# Mutating a nanobody against an Hsp90 activator homologue domain

The target is an Activator of Hsp90 ATPase homologue 1/2-like C-terminal domain-containing protein from Actinomycetes. The surface covered by the binder, a nanobody, includes an acidic strand, a neighbouring strand that leads into an isoleucine-bearing loop, and parts of the nearby helices. None of these nanobodies has been made or assayed, so all structures and outcomes are computed rather than measured.

Target sequence: MGFPDRIERTVELAQPPATVCTADGLSAWFGDEAEIDLRPGGLGRVAWIGDRSAEIRVARVEEPAVFGFTWQVDGMPEDDPRRTYVEFTLHARDGGTRLTVVESGFAQLPDGQYPATYRSHLEGWARELDELAASLDGS

Starting nanobody: EVQLVESGGGLVQTGDSLRLSCAASGSISDIKIAAWFRQAPGKQRELVARVKIGGPPRYADFAKVRFTISRDTAKQTVYLQMSSLRPEDTAVYYCAVGKSYNQYWGQGTQVTVSS

The two are predicted to dock like this:
């Protein structure tokens, strides 16, 4: 099946990159609960109520402009070694931020798993980023 | 450990209002988030509303206008105020909280909305 390997979504935020993509910033907005050792090779955990928490492995940090990590894809067995890669890229814009999120690696998923997982992540990023934008506008 | 007990469910008519309560007890310090979910017969459990400590509430699309989640910190209780109820709101409603990357769930309370 010719399903896409990656998701990309851009959002405009009313706060500067350091409010969004630092250890404190990410802990405030990313998921319902998050703690991240924001350095290459660092570990982190992000939880959403009602879902399994995700263990993340930090791969790239150029704080506060770039944050890249891998995580296990939801719906896979707990011991499955396959991971997708997520990268946040932040550009300062007029006192705010243009945030782009790219998640890639979906082509490695089994055909039976792929459609539901890809759509779930596509909708999840849209919702997560829209909520972030709304929360920062009220700041 | 955290124990959650929901109450306030029952049989109501289309258009009615109902307030669900979720009393929390046990090791309740450091709760980070509270939420309400619901599950109708034959359907998957779905989020209704959630609220992070210190943050604004967030709602599923079907709940944005008609439902309000709130907390009473003094009573350690989470509420779901439901208004303009419809038959499609019929479900078991579950309270959940998140603490230290663990989740705790109540037993659920039945809400039935008749036409």
């Amino acid at each position: 099946m010719g399903f896409p390997d990656r998701i990309e979504r851009t959002v405009e935020l009313a706060q500067p990159p350091a409010t969004v993509c630092t250890a404190d910033g990410l802990s405030a907005w990313f998921g319902d609960e998050a703690e991240i050792d924001l350095r290459p090779g660092g570990l982190g955990r992000v939880a959403w109520i009602g879902d399994r928490s995700a263990e993340i492995r930090v791969a790239r940090v150029e704080e506060p402009a770039v944050f890249g990590f891998t995580w296990q894809v939801d719906g896979m067995p707990e011991d499955d070694p396959r991971r997708t890669y997520v990268e946040f890229t932040l550009h300062a814009r007029d006192g705010g931020t243009r945030l782009t999120v790219v998640e890639s690696g979906f082509a490695q998923l089994p055909d039976g798993q792929y459609p539901a997982t890809y759509r779930s992540h596509l909708e999840g990023w849209a919702r997560e980023l829209d909520e972030l934008a709304a929360s920062l506008d009220g700041s | 450990e955290v124990q959650l007990v929901e109450s306030g469910g029952g049989l109501v008519q289309t258009g009615d209002s109902l307030r669900l309560s979720c009393a929390a007890s046990g090791s309740i310090s450091d709760i980070k988030i509270a939420a309400w979910f619901r599950q109708a017969p034959g359907k998957q459990r779905e989020l209704v509303a959630r609220v992070k400590i210190g943050g604004p509430p967030r709602y599923a699309d079907f709940a944005k206008v008609r439902f309000t989640i709130s907390r009473d910190t003094a009573k350690q209780t989470v509420y779901l105020q439901m208004s303009s109820l419809r038959p499609e709101d019929t479900a078991v409603y579950y309270c959940a909280v998140g603490k230290s990357y663990n989740q705790y769930w109540g037993q659920g309370t039945q809400v039935t909305v008749s036409s």

Numbering runs sequentially along each chain, without an antibody scheme. Target residues are always labelled as such, and all others belong to the nanobody.

At the start, I33, A35, F37 and A96 gather around target I49. In CDR2, the second complementarity-determining region, R50 forms salt bridges with target D32 and E131, while in CDR3 the backbone of S100 and Y101 hydrogen-bonds to target E33. Each variant is built from and compared with the reference, meaning the best design so far.

## The acidic strand and its flanks

Variant 1 changes K to R at position 32, I to V at 33, G to L at 98 and S to N at 100. It scores above the starting design and becomes the reference. G98 only grazes target I49, whereas L98 lies against target D32, E33, A47 and I49. V33 and N100 keep their predecessors' contacts, and R32 lets go of target E33. Filling empty space with leucine is a plausible source of the gain, although no mutation is isolated here.

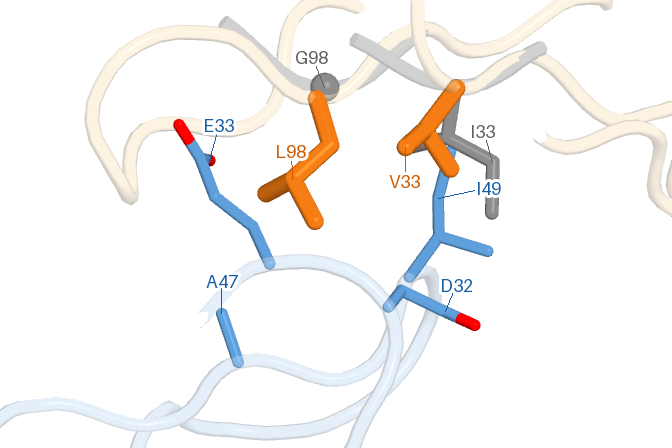
G to L at 98 and I to V at 33, with old side chains gray, new ones orange, and target D32, E33, A47 and I49 blue. The close-ups each come from a single predicted structure, whose polar contacts are dashed; the text counts only contacts that most of the models share.

Variant 2 changes K to T at position 52, and computed binding goes down. Lysine hydrogen-bonds to the backbone of target W29 and G31 and rests against target D32. Threonine makes no lasting contact, probably because it is too short to reach those carbonyls, and it offers no positive charge to this acidic region.

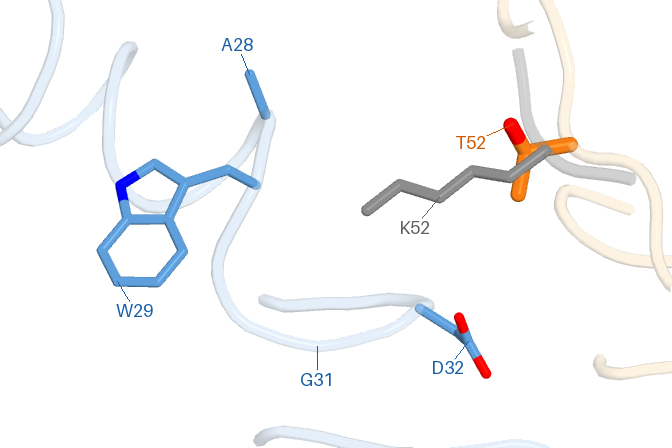
K to T at 52, beside target W29, G31 and D32.

Variant 3 combines V to I at position 97, L to Y at 98, N to R at 100 and Y to Q at 101. It is predicted to bind much more weakly. Q101 hydrogen-bonds to target E35 and R45 but lacks the ring's broad packing, and R100 loses the backbone bond to target E33. Y98 trades target D32 for target W48. The new polar contacts apparently cannot compensate for a less well seated CDR3.

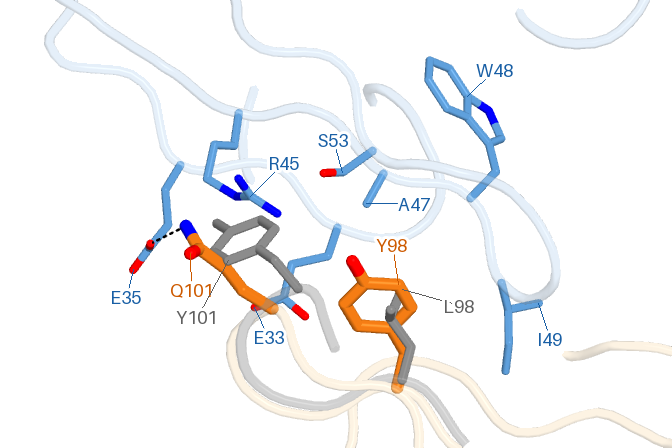
Y to Q at 101 and L to Y at 98, with target E33, E35, R45 and W48.

Variant 4, Y to G at position 101, scores about level with the reference, which keeps its tyrosine. Glycine gives up packing against target E33, A34, R45 and A47 and a bond to the backbone of target E35, yet retains its own backbone bond to target E33. The contacts alone do not explain this tolerance. Tyrosine's side chain may contribute less than its footprint suggests.

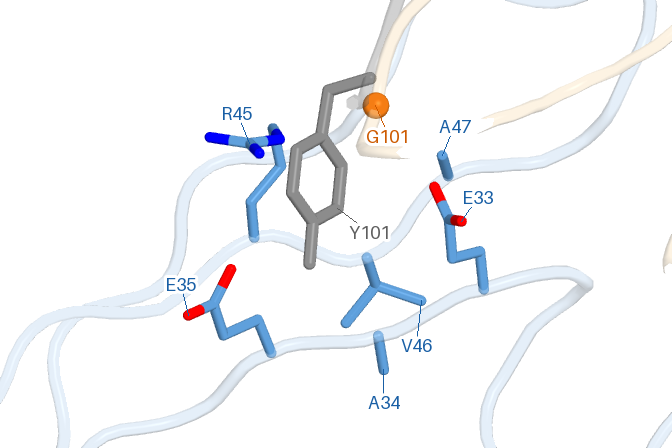
Y to G at 101, facing target E33, A34, E35, R45 and A47.

Variant 5 carries K to R at position 52, P to R at 56, L to K at 98 and Y to G at 101. The set is expected to reduce affinity sharply. R52 preserves lysine's backbone bonds, and R56 touches target A134 instead of target S135. K98 brings a charge against target A47, W48 and I49 and bonds to the backbone of target D51, which Q103 releases. Since G101 alone is neutral, suspicion falls on the other mutations, perhaps most on lysine in nonpolar surroundings.

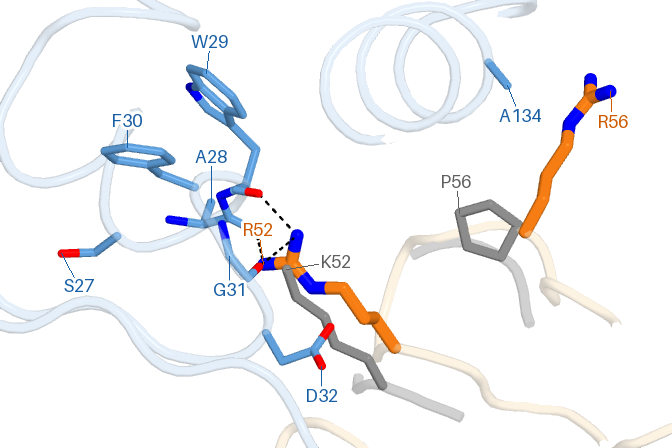
K to R at 52 and P to R at 56, with target W29, G31, D32 and A134.

Variant 6 changes A to V at position 35, K to R at 99, N to Q at 100 and Y to R at 101, and scores far below the reference. The nanobody shifts on the target. V35 still meets target I49, but Q100 and R101 lose the backbone bonds to target E33, and R58 loses a salt bridge to target E131. Adding positive charge near an acidic strand does not guarantee that the charges pair.

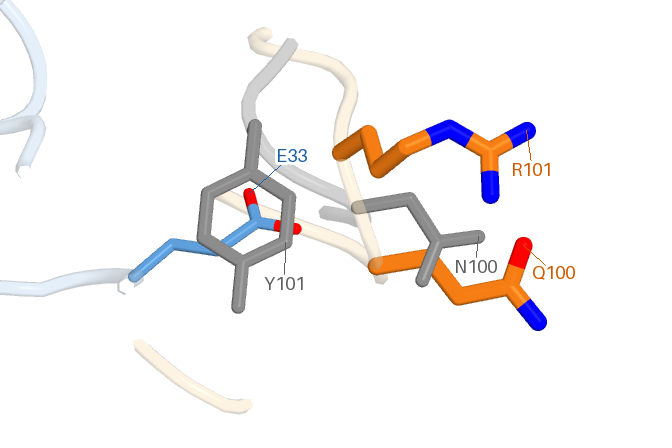
Y to R at 101 and N to Q at 100 near target E33, with the old binder laid onto the new pose.

## The target loop and the surrounding contacts

Variant 7 brings A to V at position 34, L to F at 98, K to I at 99 and N to P at 100. It is inferior by the score. F98 keeps leucine's contacts and adds target W48, but position 100 no longer bonds to target E33, and R58 again loses its salt bridge. Proline has no amide hydrogen and restricts the backbone, so it may suit this strand pairing poorly.

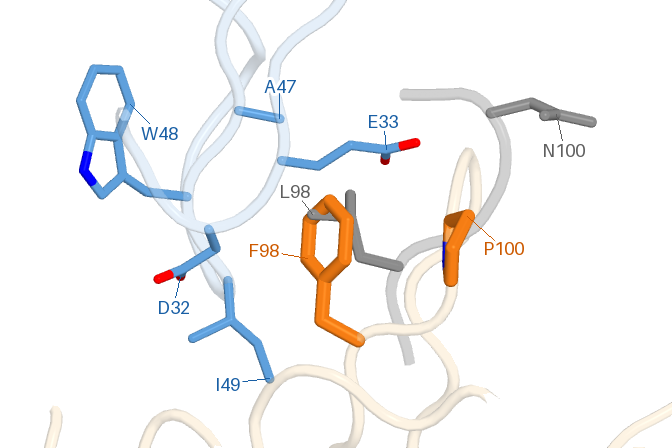
L to F at 98 and N to P at 100, with target E33, A47, W48 and I49.

Variant 8 changes K to Y at position 52, V to T at 97, Y to E at 101 and Q to T at 103. Computed binding falls. E101 gains a salt bridge with target R45, but T103 loses touch with target I49 and D51. Y52 bonds to target D32 in place of the backbone of target W29 and G31, a loss that echoes variant 2 and may contribute here.

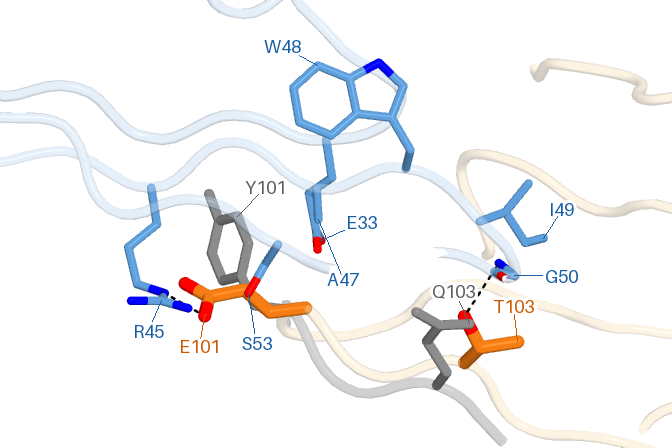
Y to E at 101 and Q to T at 103, with target E33, R45, I49 and G50.

Variant 9 combines A to D at position 34, A to N at 96, L to F at 98 and Q to K at 103. It scores far below the reference. The complex cannot be modelled reliably, so its contacts are unknown. In the reference, A96, L98 and Q103 all touch target I49, and extra bulk or polarity there could spoil the fit.

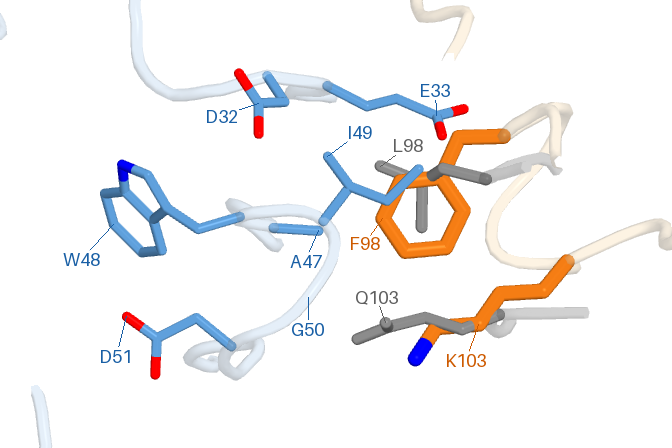
L to F at 98 and Q to K at 103, with target A47, I49, G50 and D51.

Variant 10 introduces V to H at position 33, A to F at 34, R to Y at 58 and A to L at 96, and is predicted to bind more weakly. Y58 avoids the like-charge pairing with target R127 but forfeits the salt bridge to target E131. H33 bonds to the backbone of target D32, while both it and F37 leave target I49, and K52 loses its backbone bonds. The larger side chains may be displacing their neighbours.

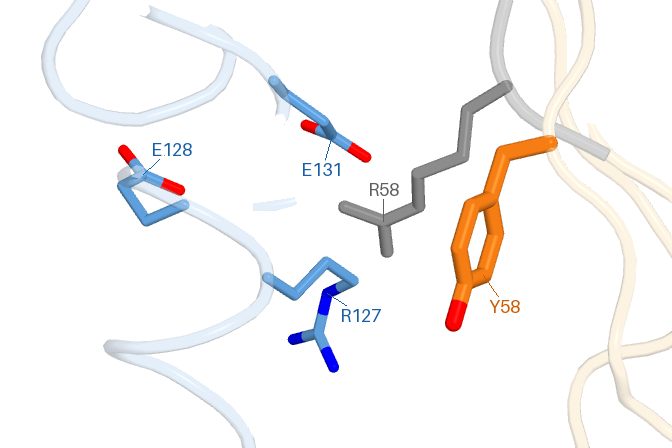
R to Y at 58, beside target R127, E128 and E131.

## CDR3 across the target strands

Variant 11 changes V to A at position 97, L to A at 98, N to Y at 100 and Y to L at 101. Computed binding drops steeply. The backbone bonds to target E33 survive, but A98 no longer reaches target D32 or A47, and L101 misses target R45 and A47. Backbone pairing thus seems insufficient when the packing around it thins out.

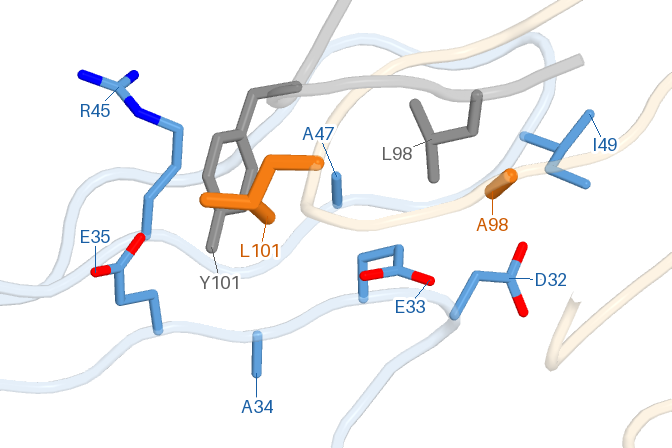
Y to L at 101 and L to A at 98, with target D32, E33, R45, A47 and I49.

Variant 12 carries A to K at position 35, R to Q at 58, N to H at 100 and Y to R at 101. It is far inferior by the score. Although K35 forms a salt bridge with target D32, both R50 and A96 lose contact with target I49. The CDR3 backbone detaches from target E33, and R101 sits near target R45, where repulsion is likely.

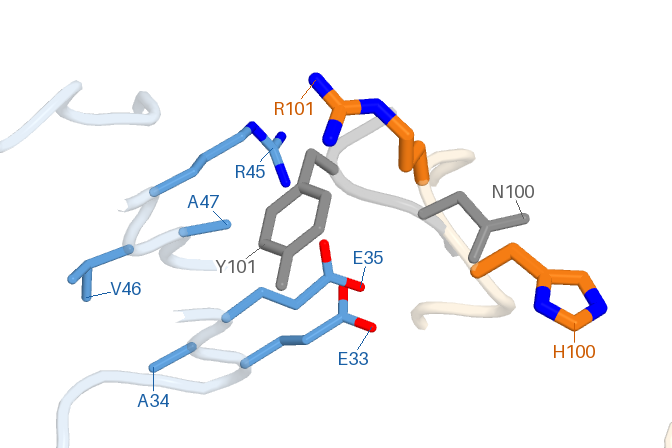
Y to R at 101 and N to H at 100, with target E33, E35 and R45.

Variant 13 combines A to P at position 35, R to Y at 58, L to Y at 98 and Q to E at 103. These mutations are expected to reduce affinity greatly. The nanobody settles in a different position, with R50 and A96 off target I49, Y98 off target D32, and N100 no longer bonded to target E33. Proline may distort the backbone at 35, or tyrosine may crowd 98, but their effects cannot be separated.

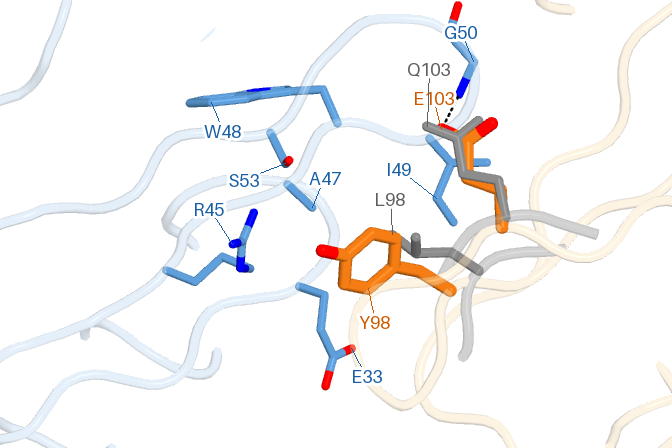
L to Y at 98 and Q to E at 103, with target E33, A47, I49 and G50.

Variant 14, Y to F at position 101, is predicted to bind more tightly and becomes the reference. Removing the hydroxyl costs the bond to the backbone of target E35, but the ring keeps its earlier packing and now also rests on target E35 and V46. The hydroxyl may not repay the cost of shedding water, or may hold the ring awkwardly. Either would fit glycine matching tyrosine while phenylalanine surpasses it.

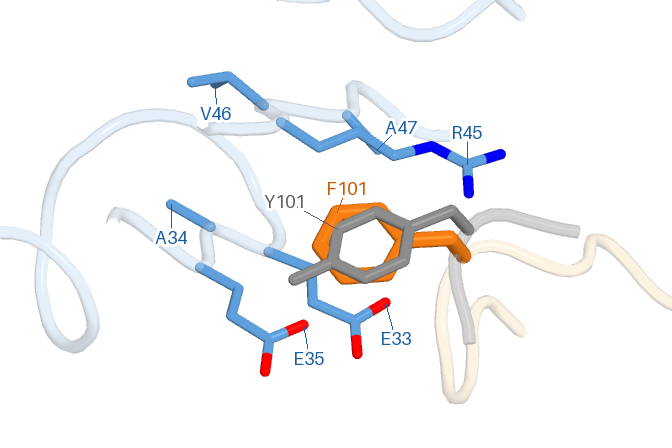
Y to F at 101, facing target E33, A34, E35, R45, V46 and A47.

## The charged helix and the rim of the loop

Variant 15 changes R to T at position 50, R to L at 58, L to Y at 98 and K to L at 99. It scores far below the reference, and no dependable placement on the target emerges. In the reference, R50 pairs with target D32 and E131, and R58 with target E131. Stripping out these charges is a reasonable suspect, though there are no new contacts to confirm it.

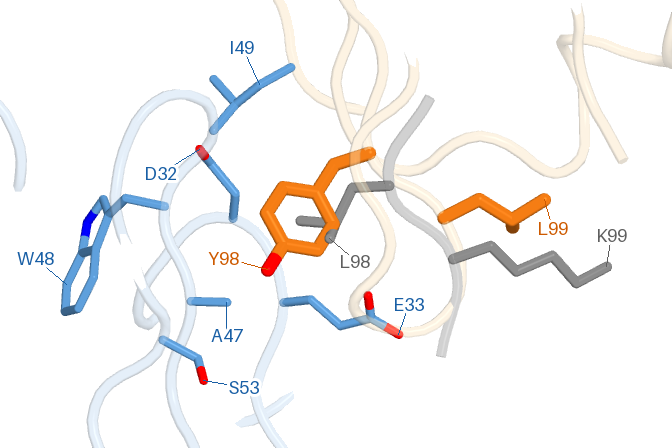
L to Y at 98 and K to L at 99, with target D32, E33, A47 and I49.

Variant 16, Q to N at position 103, leaves computed binding about unchanged and is not carried forward. The shorter amide still bonds to the backbone of target G50 and D51, and leans on target G50 instead of target I49. It seems to do much the same job.

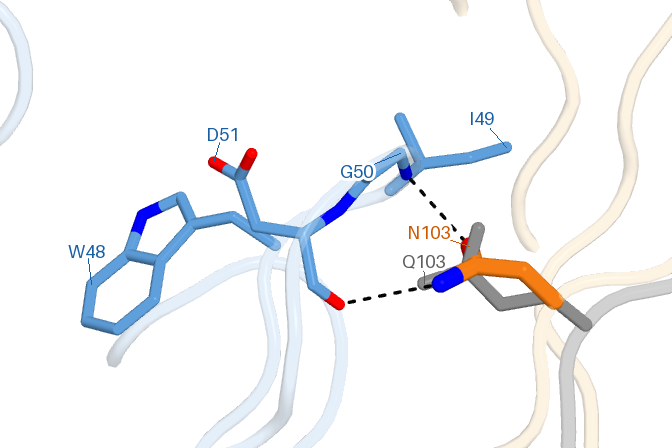
Q to N at 103, beside target I49, G50 and D51.

Variant 17 changes Q to E at position 103 and roughly ties with the reference, which stays in place. Glutamate keeps the bond to the backbone of target G50 but loses target I49 and D51, suggesting that those contacts add little from this position.

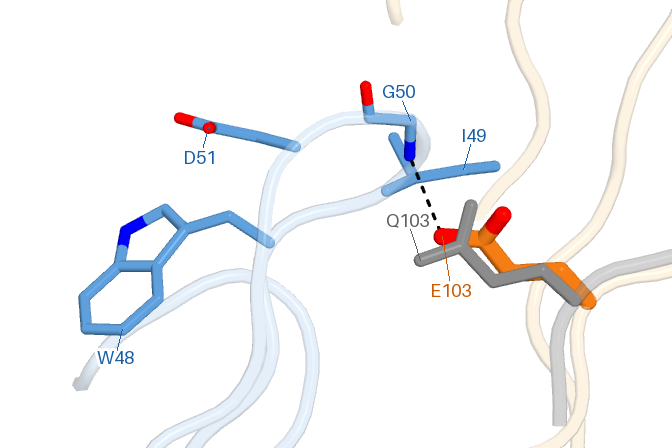
Q to E at 103, beside target I49, G50 and D51.

Variant 18 combines V to A at position 33, A to V at 34, P to G at 56 and Q to N at 103. It is superior by the score and becomes the reference. A33 still touches target D32 and I49, V34 only brushes target I49, and G56 gives up proline's contact with target S135. N103 behaves as in variant 16, where it is neutral, and R32 now meets target E33. The contacts do not clearly explain the gain, which may reflect small adjustments in CDR1 and CDR2.

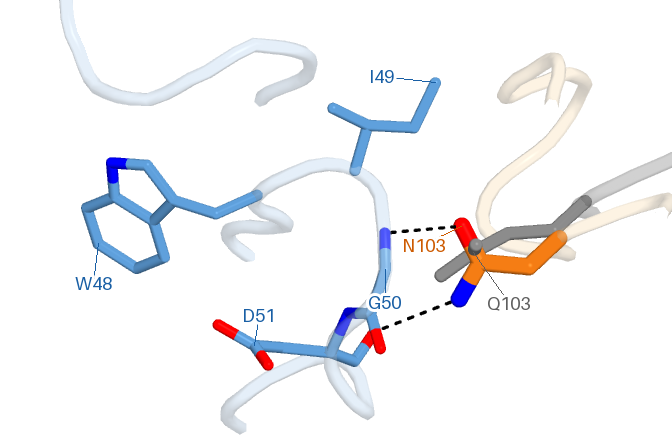
Q to N at 103, with target W48, I49, G50 and D51.

## The whole interface

The best design is variant 18, which scores far above the start. Carrying the changes from variants 1 and 14 forward, with position 33 mutated again, it differs from the start by R32, A33, V34, G56, L98, N100, F101 and N103.

Final nanobody: EVQLVESGGGLVQTGDSLRLSCAASGSISDIRAVAWFRQAPGKQRELVARVKIGGGPRYADFAKVRFTISRDTAKQTVYLQMSSLRPEDTAVYYCAVLKNFNNYWGQGTQVTVSS

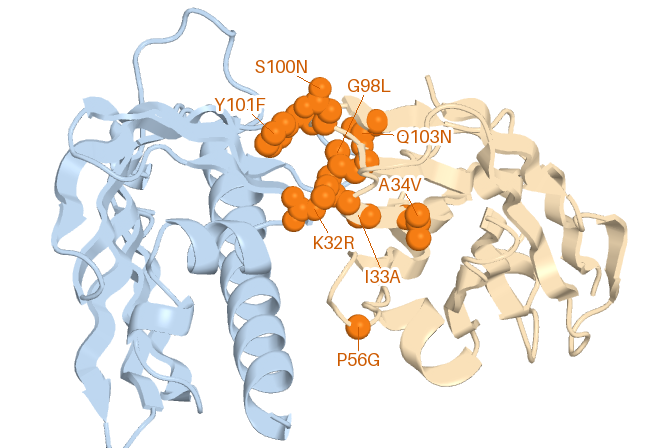
The final complex, with the target pale blue, the binder pale orange and side chains that differ from the start as orange spheres.

The predictions favor a compact, largely nonpolar cradle for target I49, with small side chains at 33, 35 and 96, phenylalanine at 37 and leucine at 98. Bulkier or polar residues at 33, 35 and 96, and aromatics, lysine or alanine at 98, appear only in lower-scoring variants, though always alongside other mutations.

Along the acidic strand, they favor keeping the backbone of 100 and 101 bonded to target E33, with phenylalanine at 101 lying across the target strands. Proline at 100 and arginine at 101 look best avoided, again on evidence from combinations. In CDR2 they favor long, positive side chains: lysine at 52 to reach the target backbone, supported by a single mutation, and arginine at 50 to pair with target D32 and E131, supported less directly. Position 103 is more forgiving, with glutamine, asparagine and glutamate each bonding to the target loop at similar predicted affinity.